Mutating a minibinder against an oligopeptide transporter protein

The target is the oligopeptide ABC transporter periplasmic protein from Lactobacillaceae.

Target sequence: MKTQQKWLVVAAAALTFVLTACGTQSSKDSSSSSKQQVWHRMEADVLQTLDPSKASEGVSGQAIIDTMNGLYKYYGHDLQPAMATKIVKPTNNGLTYTFTLRNAKWSDGTPVTAQDFVFAWQRTVDPATKSTQANMYSGIKNADDIRAGKKPATDLGIKAINDKTLEVTLEHPIPYFNSLLNNVAFFPQPAKKVKAWGAKYGTKSQLYFVERRF

Starting binder, the first template: SYFMRLNMLQAFVQIVANKSEGIEDDEEIEERMLDVLENDFGIDTSDPYAKRLVKRVMRFMEMLKNPESLSFDELMQLREEIIEDFRKLLEANQ

Computed backbone of the complex, before any changes:
Amino acid sequence: MKTQQKWLVVAAAALTFVLTACGTQSSKDSSSSSKQQVWHRMEADVLQTLDPSKASEGVSGQAIIDTMNGLYKYYGHDLQPAMATKIVKPTNNGLTYTFTLRNAKWSDGTPVTAQDFVFAWQRTVDPATKSTQANMYSGIKNADDIRAGKKPATDLGIKAINDKTLEVTLEHPIPYFNSLLNNVAFFPQPAKKVKAWGAKYGTKSQLYFVERRF
Amino acid sequence: SYFMRLNMLQAFVQIVANKSEGIEDDEEIEERMLDVLENDFGIDTSDPYAKRLVKRVMRFMEMLKNPESLSFDELMQLREEIIEDFRKLLEANQ
């Protein structure tokens, strides 16, 4: 029996499902054909996350959550610092977040740095990556223009001030921004390994944190 | 814009999911939704659109749990009502 939490995730995906069938009244398709096409698209976009043949992706996602951290993590109902040293209050009228990172190492012994976050976020928002999670970046400076192909991914509102200080800039205040930062979409990625493995990254080889708790 | 509001709606339900680990009771899930609207989104939950939005999201979830009896037309109509309620809440609480 599936938990309410899982159905909330399914509902979130289904609510954002984009329908193009509303414009098909001018098409010559029958009413039942149009409904069947929309249902197949919804099944492809939403119900794949429930497909038992996709369970390995769900287990892989849980393994990522169990072995890595973003800036924050939920413990029960409470958002807590993970890689960040504290829950950050924005400055600059809600537009600027400055995070100080804890010391952590990738499983190959190299340090986890602010640049690993910059790399990961730029990679995720880049339309060439075709990430299904890039929409969560909306409101970070330039994110929507980058997703539209109008700006390079390097223009994203994120920079490493130094190895342990990360600055994020928004286009407008987002009161819930901190509450999103536990999501896998915002996890750091090991830039050198991702570049070295190319298309093989995530298929056979993946780094994880040596320090699993903070 | 329409897509910005969809992204915010997705964020809303996702944050509720994050806060709902181990919770199975519908009324407790509804309380989490109101908490997130107020504390994460700054929305006045005495607004009748807030309570209606919460009930409609719960009904949407229930329809998804029962795919054999799912009416796609009813599901899509409810989806549009949820989007519209959320839009009105956002405009009222800017």

Every structure and every effect on binding described here is a computer prediction, not a measurement.

Problem: What does N7M, in the binder's first helix, do to predicted binding?

Solution: Predicted binding is reduced. N7 hydrogen-bonds to target N135 and touches S138, whereas methionine only rests against target T16 and N135. Binder Q10 also loses its hydrogen bond to N135, so this patch probably favors polar partners. The template keeps N7.

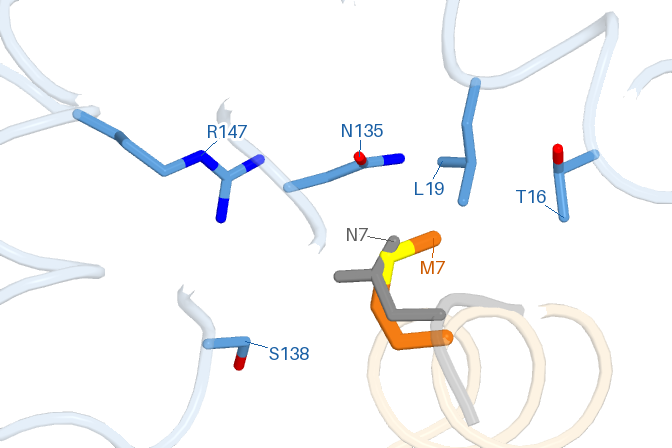
N7M near target T16, N135 and S138, with the old side chain gray, the new one orange and target residues blue. Throughout, dashed lines are the polar contacts of just the one model drawn; the discussion ignores those that don't recur across predictions.

Problem: How does K19M, further along that helix, compare with the template?

Solution: Computed binding goes up, and this design becomes the template. Both side chains lie against target Y74, but methionine is uncharged, which may suit the aromatic ring better. Binder Q14 and D40 gain packing on target N183 and Y176 respectively, although binder N18 and E24 lose hydrogen bonds.

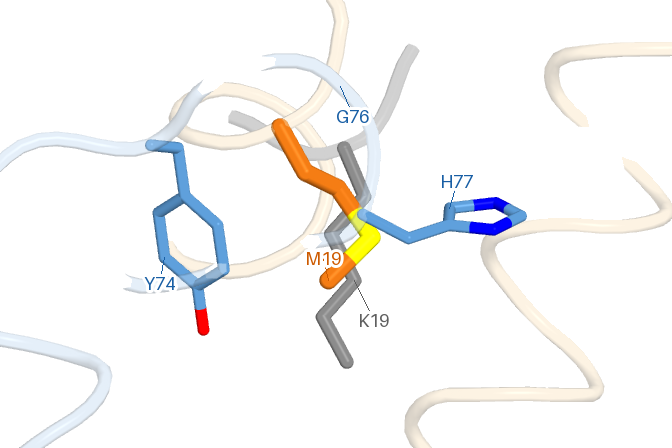
K19M beside target Y74, G76 and H77.

Problem: What follows from A17E in the first helix?

Solution: Predicted binding is greatly reduced, so A17 stays. The alanine sits against target L8 while its backbone hydrogen-bonds to target Q5. Glutamate yields no reliable bound structure, perhaps because so close an approach leaves no room for a longer side chain.

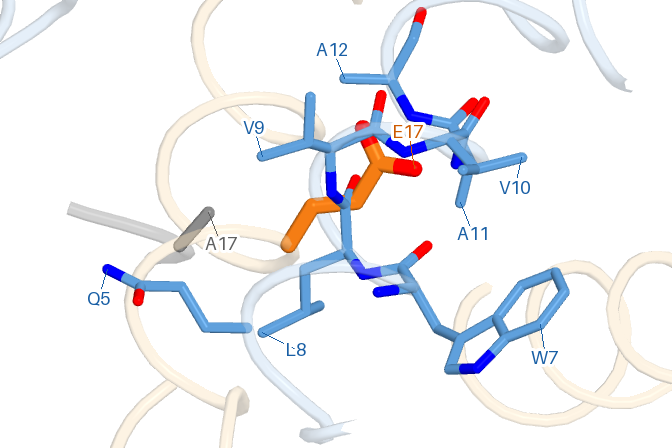
A17E laid onto the template's pose, near target Q5, L8 and A12.

Problem: What is the effect of A11N, midway along the first helix?

Solution: Computed binding goes down sharply, and the mutation is dropped. Alanine touches target Y176, while asparagine contacts L180 instead, and binder N7 loses the hydrogen bond it now makes to target S138. A polar amide may be awkward in these largely nonpolar surroundings.

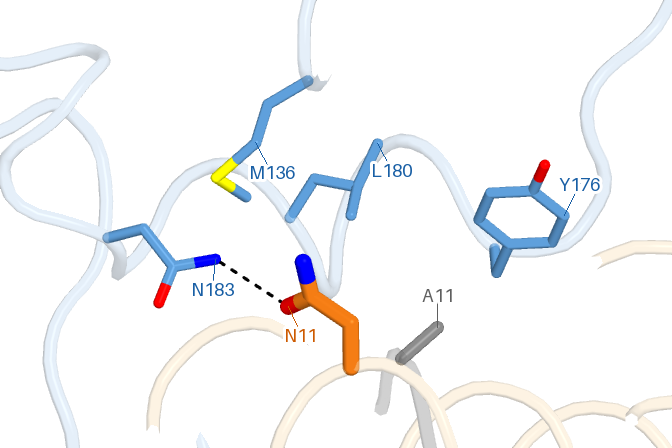
A11N among target M136, Y176 and L180.

Problem: N18D puts a negative charge in the first helix. How does the design fare?

Solution: Predicted binding is essentially unchanged. N18 contacts target Y74 and N182 and hydrogen-bonds to the backbone of target S179. Aspartate keeps Y74 but bonds to target N183 instead, apparently an even trade. The template stays as it is.

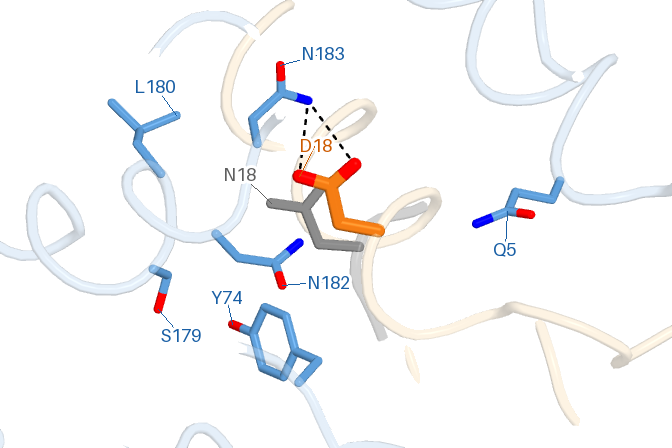
N18D with target Y74, S179, N182 and N183.

Problem: What happens with L64F in the binder's third helix?

Solution: Computed binding goes far down, so leucine is retained. L64 fits against W7, V10 and A11 of the target's N-terminal helix. With phenylalanine the binder cannot be placed with confidence, which suggests that the rigid ring is too bulky here.

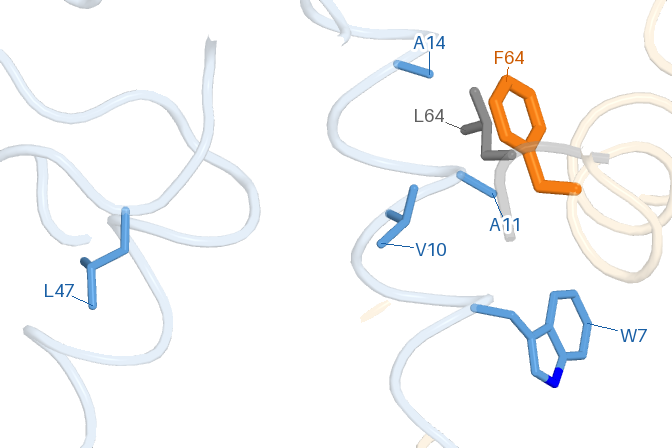
L64F facing target W7, V10 and A11.

Problem: How does F72M, in the fourth helix, affect the prediction?

Solution: Computed binding holds about steady, and the mutation is not kept. Phenylalanine lies on target V38 and W39, methionine on Q36 and W39. Binder D73 loses its salt bridge to target K35, so neither that pairing nor the ring seems essential.

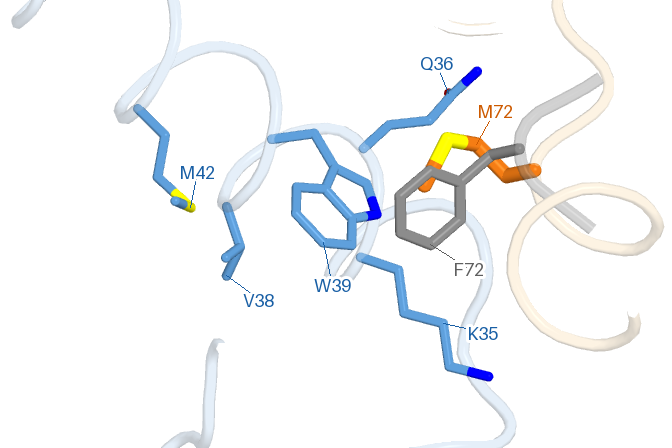
F72M near target Q36, V38 and W39.

Problem: K65R exchanges one positive side chain for another in the third helix. What results?

Solution: Predicted binding is strongly reduced. K65 hydrogen-bonds to target Q4 and lies along W7, but the arginine design has no dependable pose. Charge alone is evidently insufficient, and the broader guanidinium group may not fit. The template keeps K65.

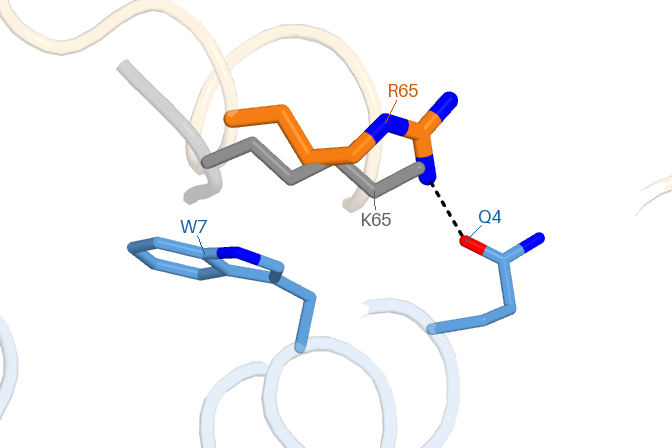
K65R beside target Q4 and W7.

Problem: What does A17L do in the first helix?

Solution: Computed binding goes down steeply, and A17 remains. Alanine's contacts with target Q5 and L8 give way to an uncertain placement of the binder. Since nonpolar leucine fares like charged glutamate, size is the likely obstacle.

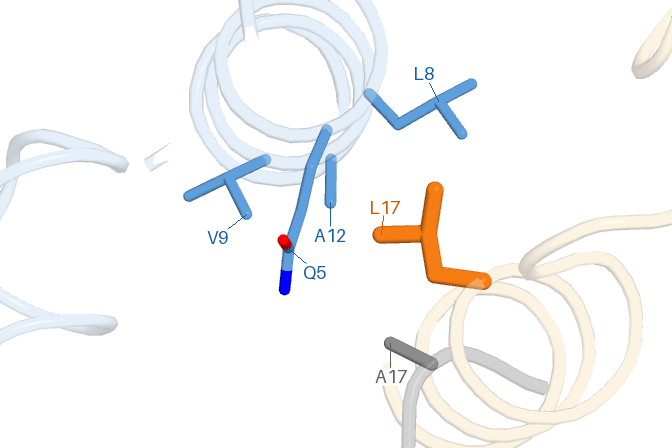
A17L near target Q5, L8 and A12.

Problem: How does the template respond to M19Y?

Solution: Predicted binding is much reduced, so methionine stays. M19 rests on target Y74, and although aromatic rings can stack, tyrosine here produces no trustworthy complex. The site may need a slimmer, more flexible side chain.

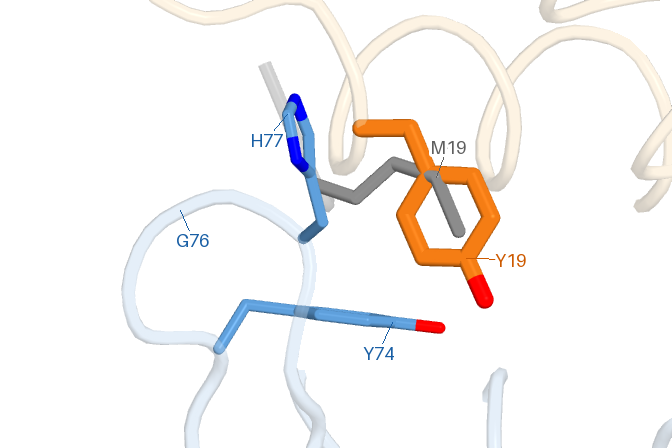
M19Y beside target Y74, G76 and H77.

Problem: What comes of D35I in the binder's second helix?

Solution: Predicted binding is improved, and the mutation enters the template. Aspartate only grazes target H77, and isoleucine makes no consistent target contact in this design, so direct contacts do not explain the gain. Binder E24 does recover its hydrogen bonds to target Q4, hinting at an indirect effect.

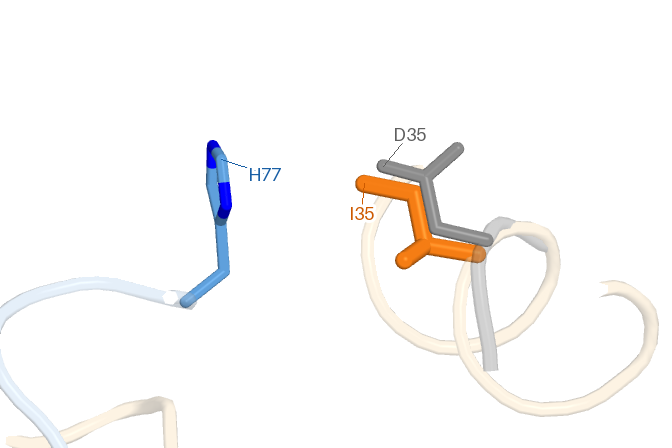
D35I near target H77.

Problem: What does L70M change, in the loop before the fourth helix?

Solution: Computed binding barely moves. Leucine and methionine both lean on target W39, and either nonpolar side chain seems adequate. The template keeps L70.

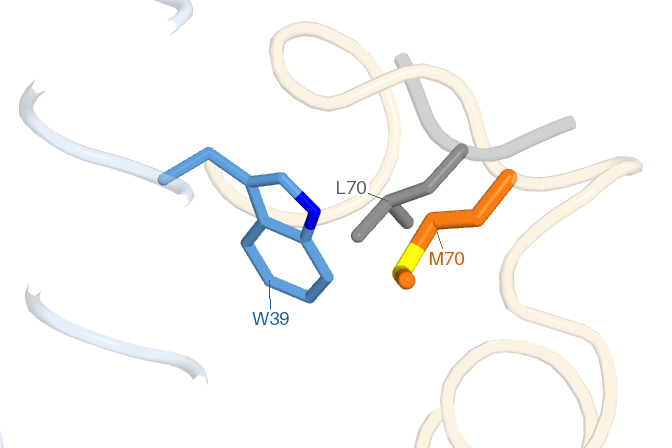
L70M beside target W39.

Problem: How does A11N fare now that the template carries I35?

Solution: Predicted binding is about the same, and the mutation is not adopted. Asparagine retains alanine's contact with target Y176 and adds L180, which may offset its polarity. Binder N7 again loses its bond to target S138, so that loss alone cannot explain the earlier drop.

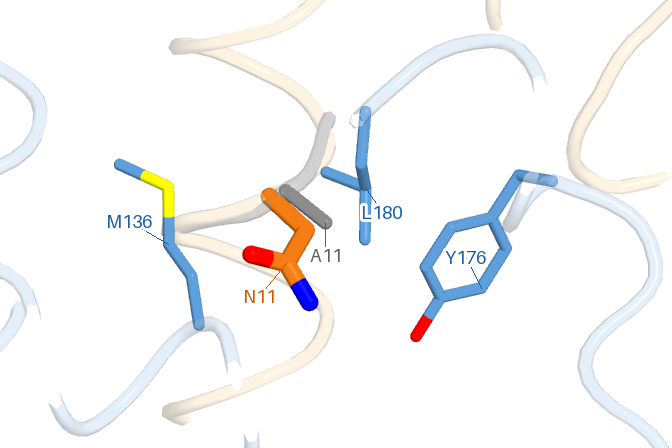
A11N with target M136, Y176 and L180.

Problem: What is the outcome of L64I in the third helix?

Solution: There is no clear change in predicted binding, and L64 stays. Isoleucine preserves the packing on target W7, V10 and A11, giving up leucine's contacts in this template with target A14 and W39. Unlike phenylalanine, it matches leucine in size, which probably explains the tolerance.

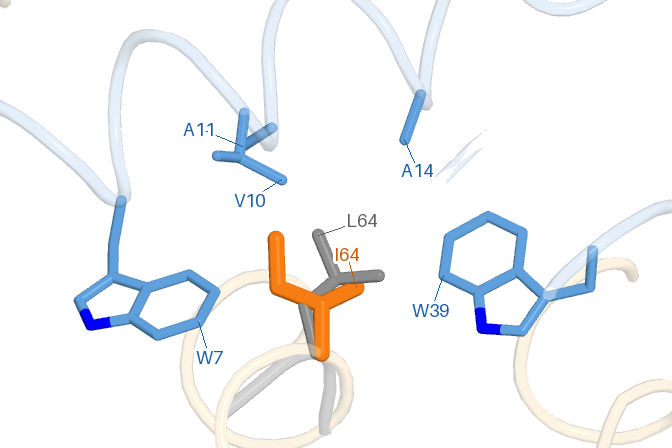
L64I among target W7, V10, A11, A14 and W39.

Problem: How does I29F, in the second helix, compare?

Solution: Computed binding goes down a long way, so I29 is retained. Both residues touch target Q4 and L8, but with phenylalanine binder E24 loses its hydrogen bonds to Q4 and binder Q10 leaves target A12. The ring may displace the target's helix, and a new bond from binder R79 to the backbone of target A14 does not compensate.

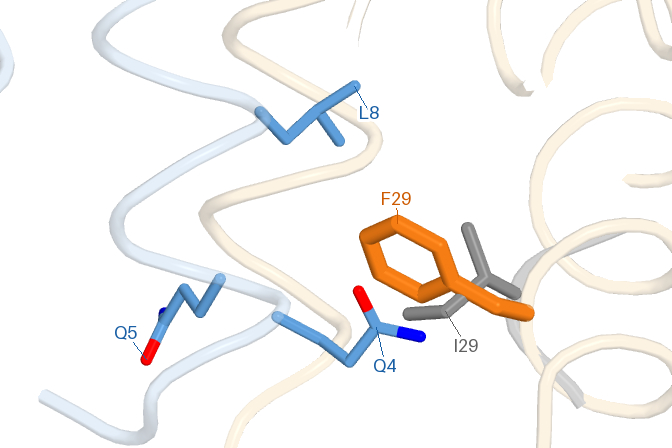
I29F facing target Q4, Q5 and L8.

Problem: M19K restores the binder's original lysine. What happens?

Solution: Predicted binding is heavily reduced, and M19 stays. Methionine now reaches target Y74 and H77, while lysine touches only Y74. Binder I23 and R32 pick up contacts with H77, but binder Q14 leaves target M136. The result again suggests that this site prefers a flexible, uncharged side chain.

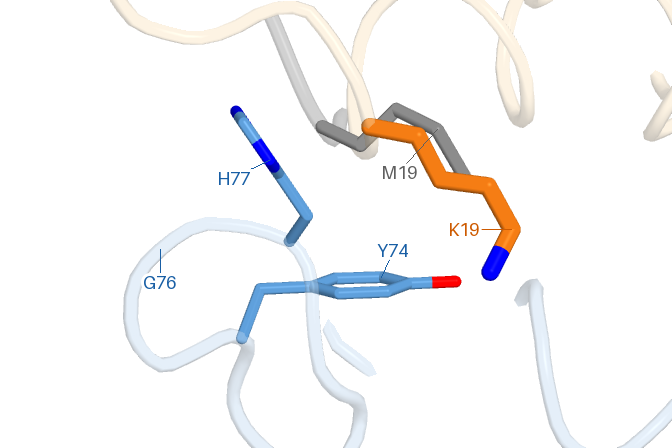
M19K beside target Y74, G76 and H77.

Problem: What does N18D do in the template carrying M19 and I35?

Solution: Computed binding goes up, making this design the template. As before, aspartate keeps target Y74 and exchanges asparagine's hydrogen bond with the target S179 backbone for one with N183. A carboxylate accepts hydrogen bonds well, but the same exchange was neutral earlier, so these contacts do not explain why it helps now.

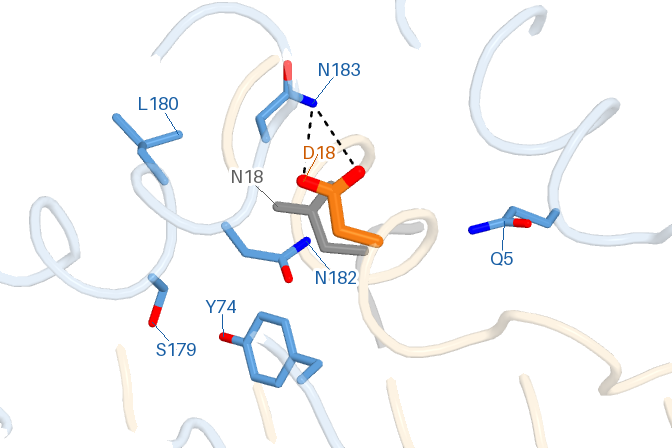
N18D with target Y74, S179, N182 and N183.

Problem: With D18 in place, what is the effect of A11N?

Solution: Predicted binding is sharply reduced, so A11 is kept. Asparagine touches target Y176 and adds L180, while binder N7 loses its bond to target S138 and binder M76 leaves target M42. Much the same local contacts accompanied the neutral result, so they leave the difference unexplained.

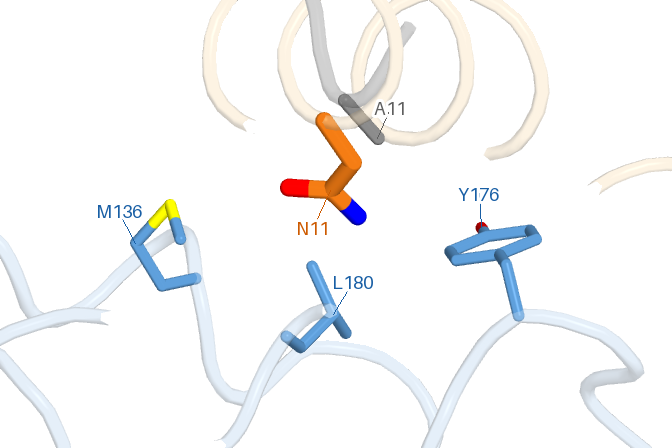
A11N among target M136, Y176 and L180.

The best design carries N18D, K19M and D35I. Its predicted binding is greatly improved over the start, and its interface is modelled with confidence.

Best design: SYFMRLNMLQAFVQIVADMSEGIEDDEEIEERMLIVLENDFGIDTSDPYAKRLVKRVMRFMEMLKNPESLSFDELMQLREEIIEDFRKLLEANQ

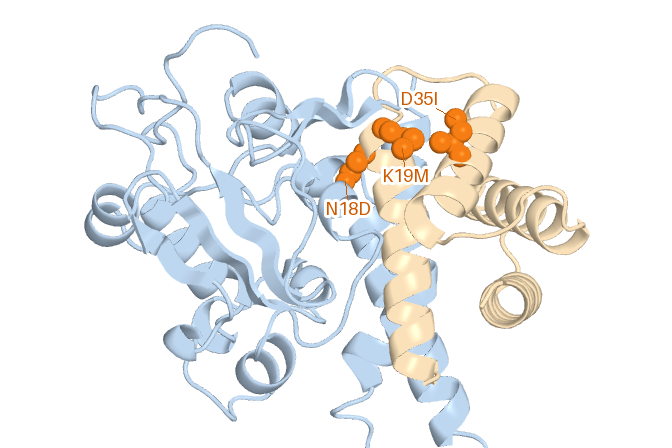
The whole final complex, with the target pale blue, the binder pale orange and side chains that differ from the start as orange spheres.

The predictions favor a binder that fits closely around the target's N-terminal helix, from Q4 to L15. That means a small alanine at binder position 17, aliphatic side chains such as isoleucine at 29 and leucine or isoleucine at 64, and lysine at 65. Binder L9, V13, V16, F60 and M61 also line this helix, though they were not varied.

On the target surface around Y74, H77, Y176 and N183, the predictions favor methionine at binder position 19 and alanine at 11, with binder M8, I15 and F41 also covering Y176. Aspartate at 18 helps once isoleucine occupies 35, and that isoleucine touches target H77 in the final model. Binder N7 and Q10 supply polar partners for target S138 and N135, while binder positions 70 and 72 tolerate methionine.

The changes to avoid, by these predictions, are larger residues at binder position 17, aromatic rings at 19, 29 or 64, lysine at 19, arginine at 65 and methionine at 7. Asparagine at 11 is neutral at best, and its varying results show that a mutation's computed effect can depend on the template.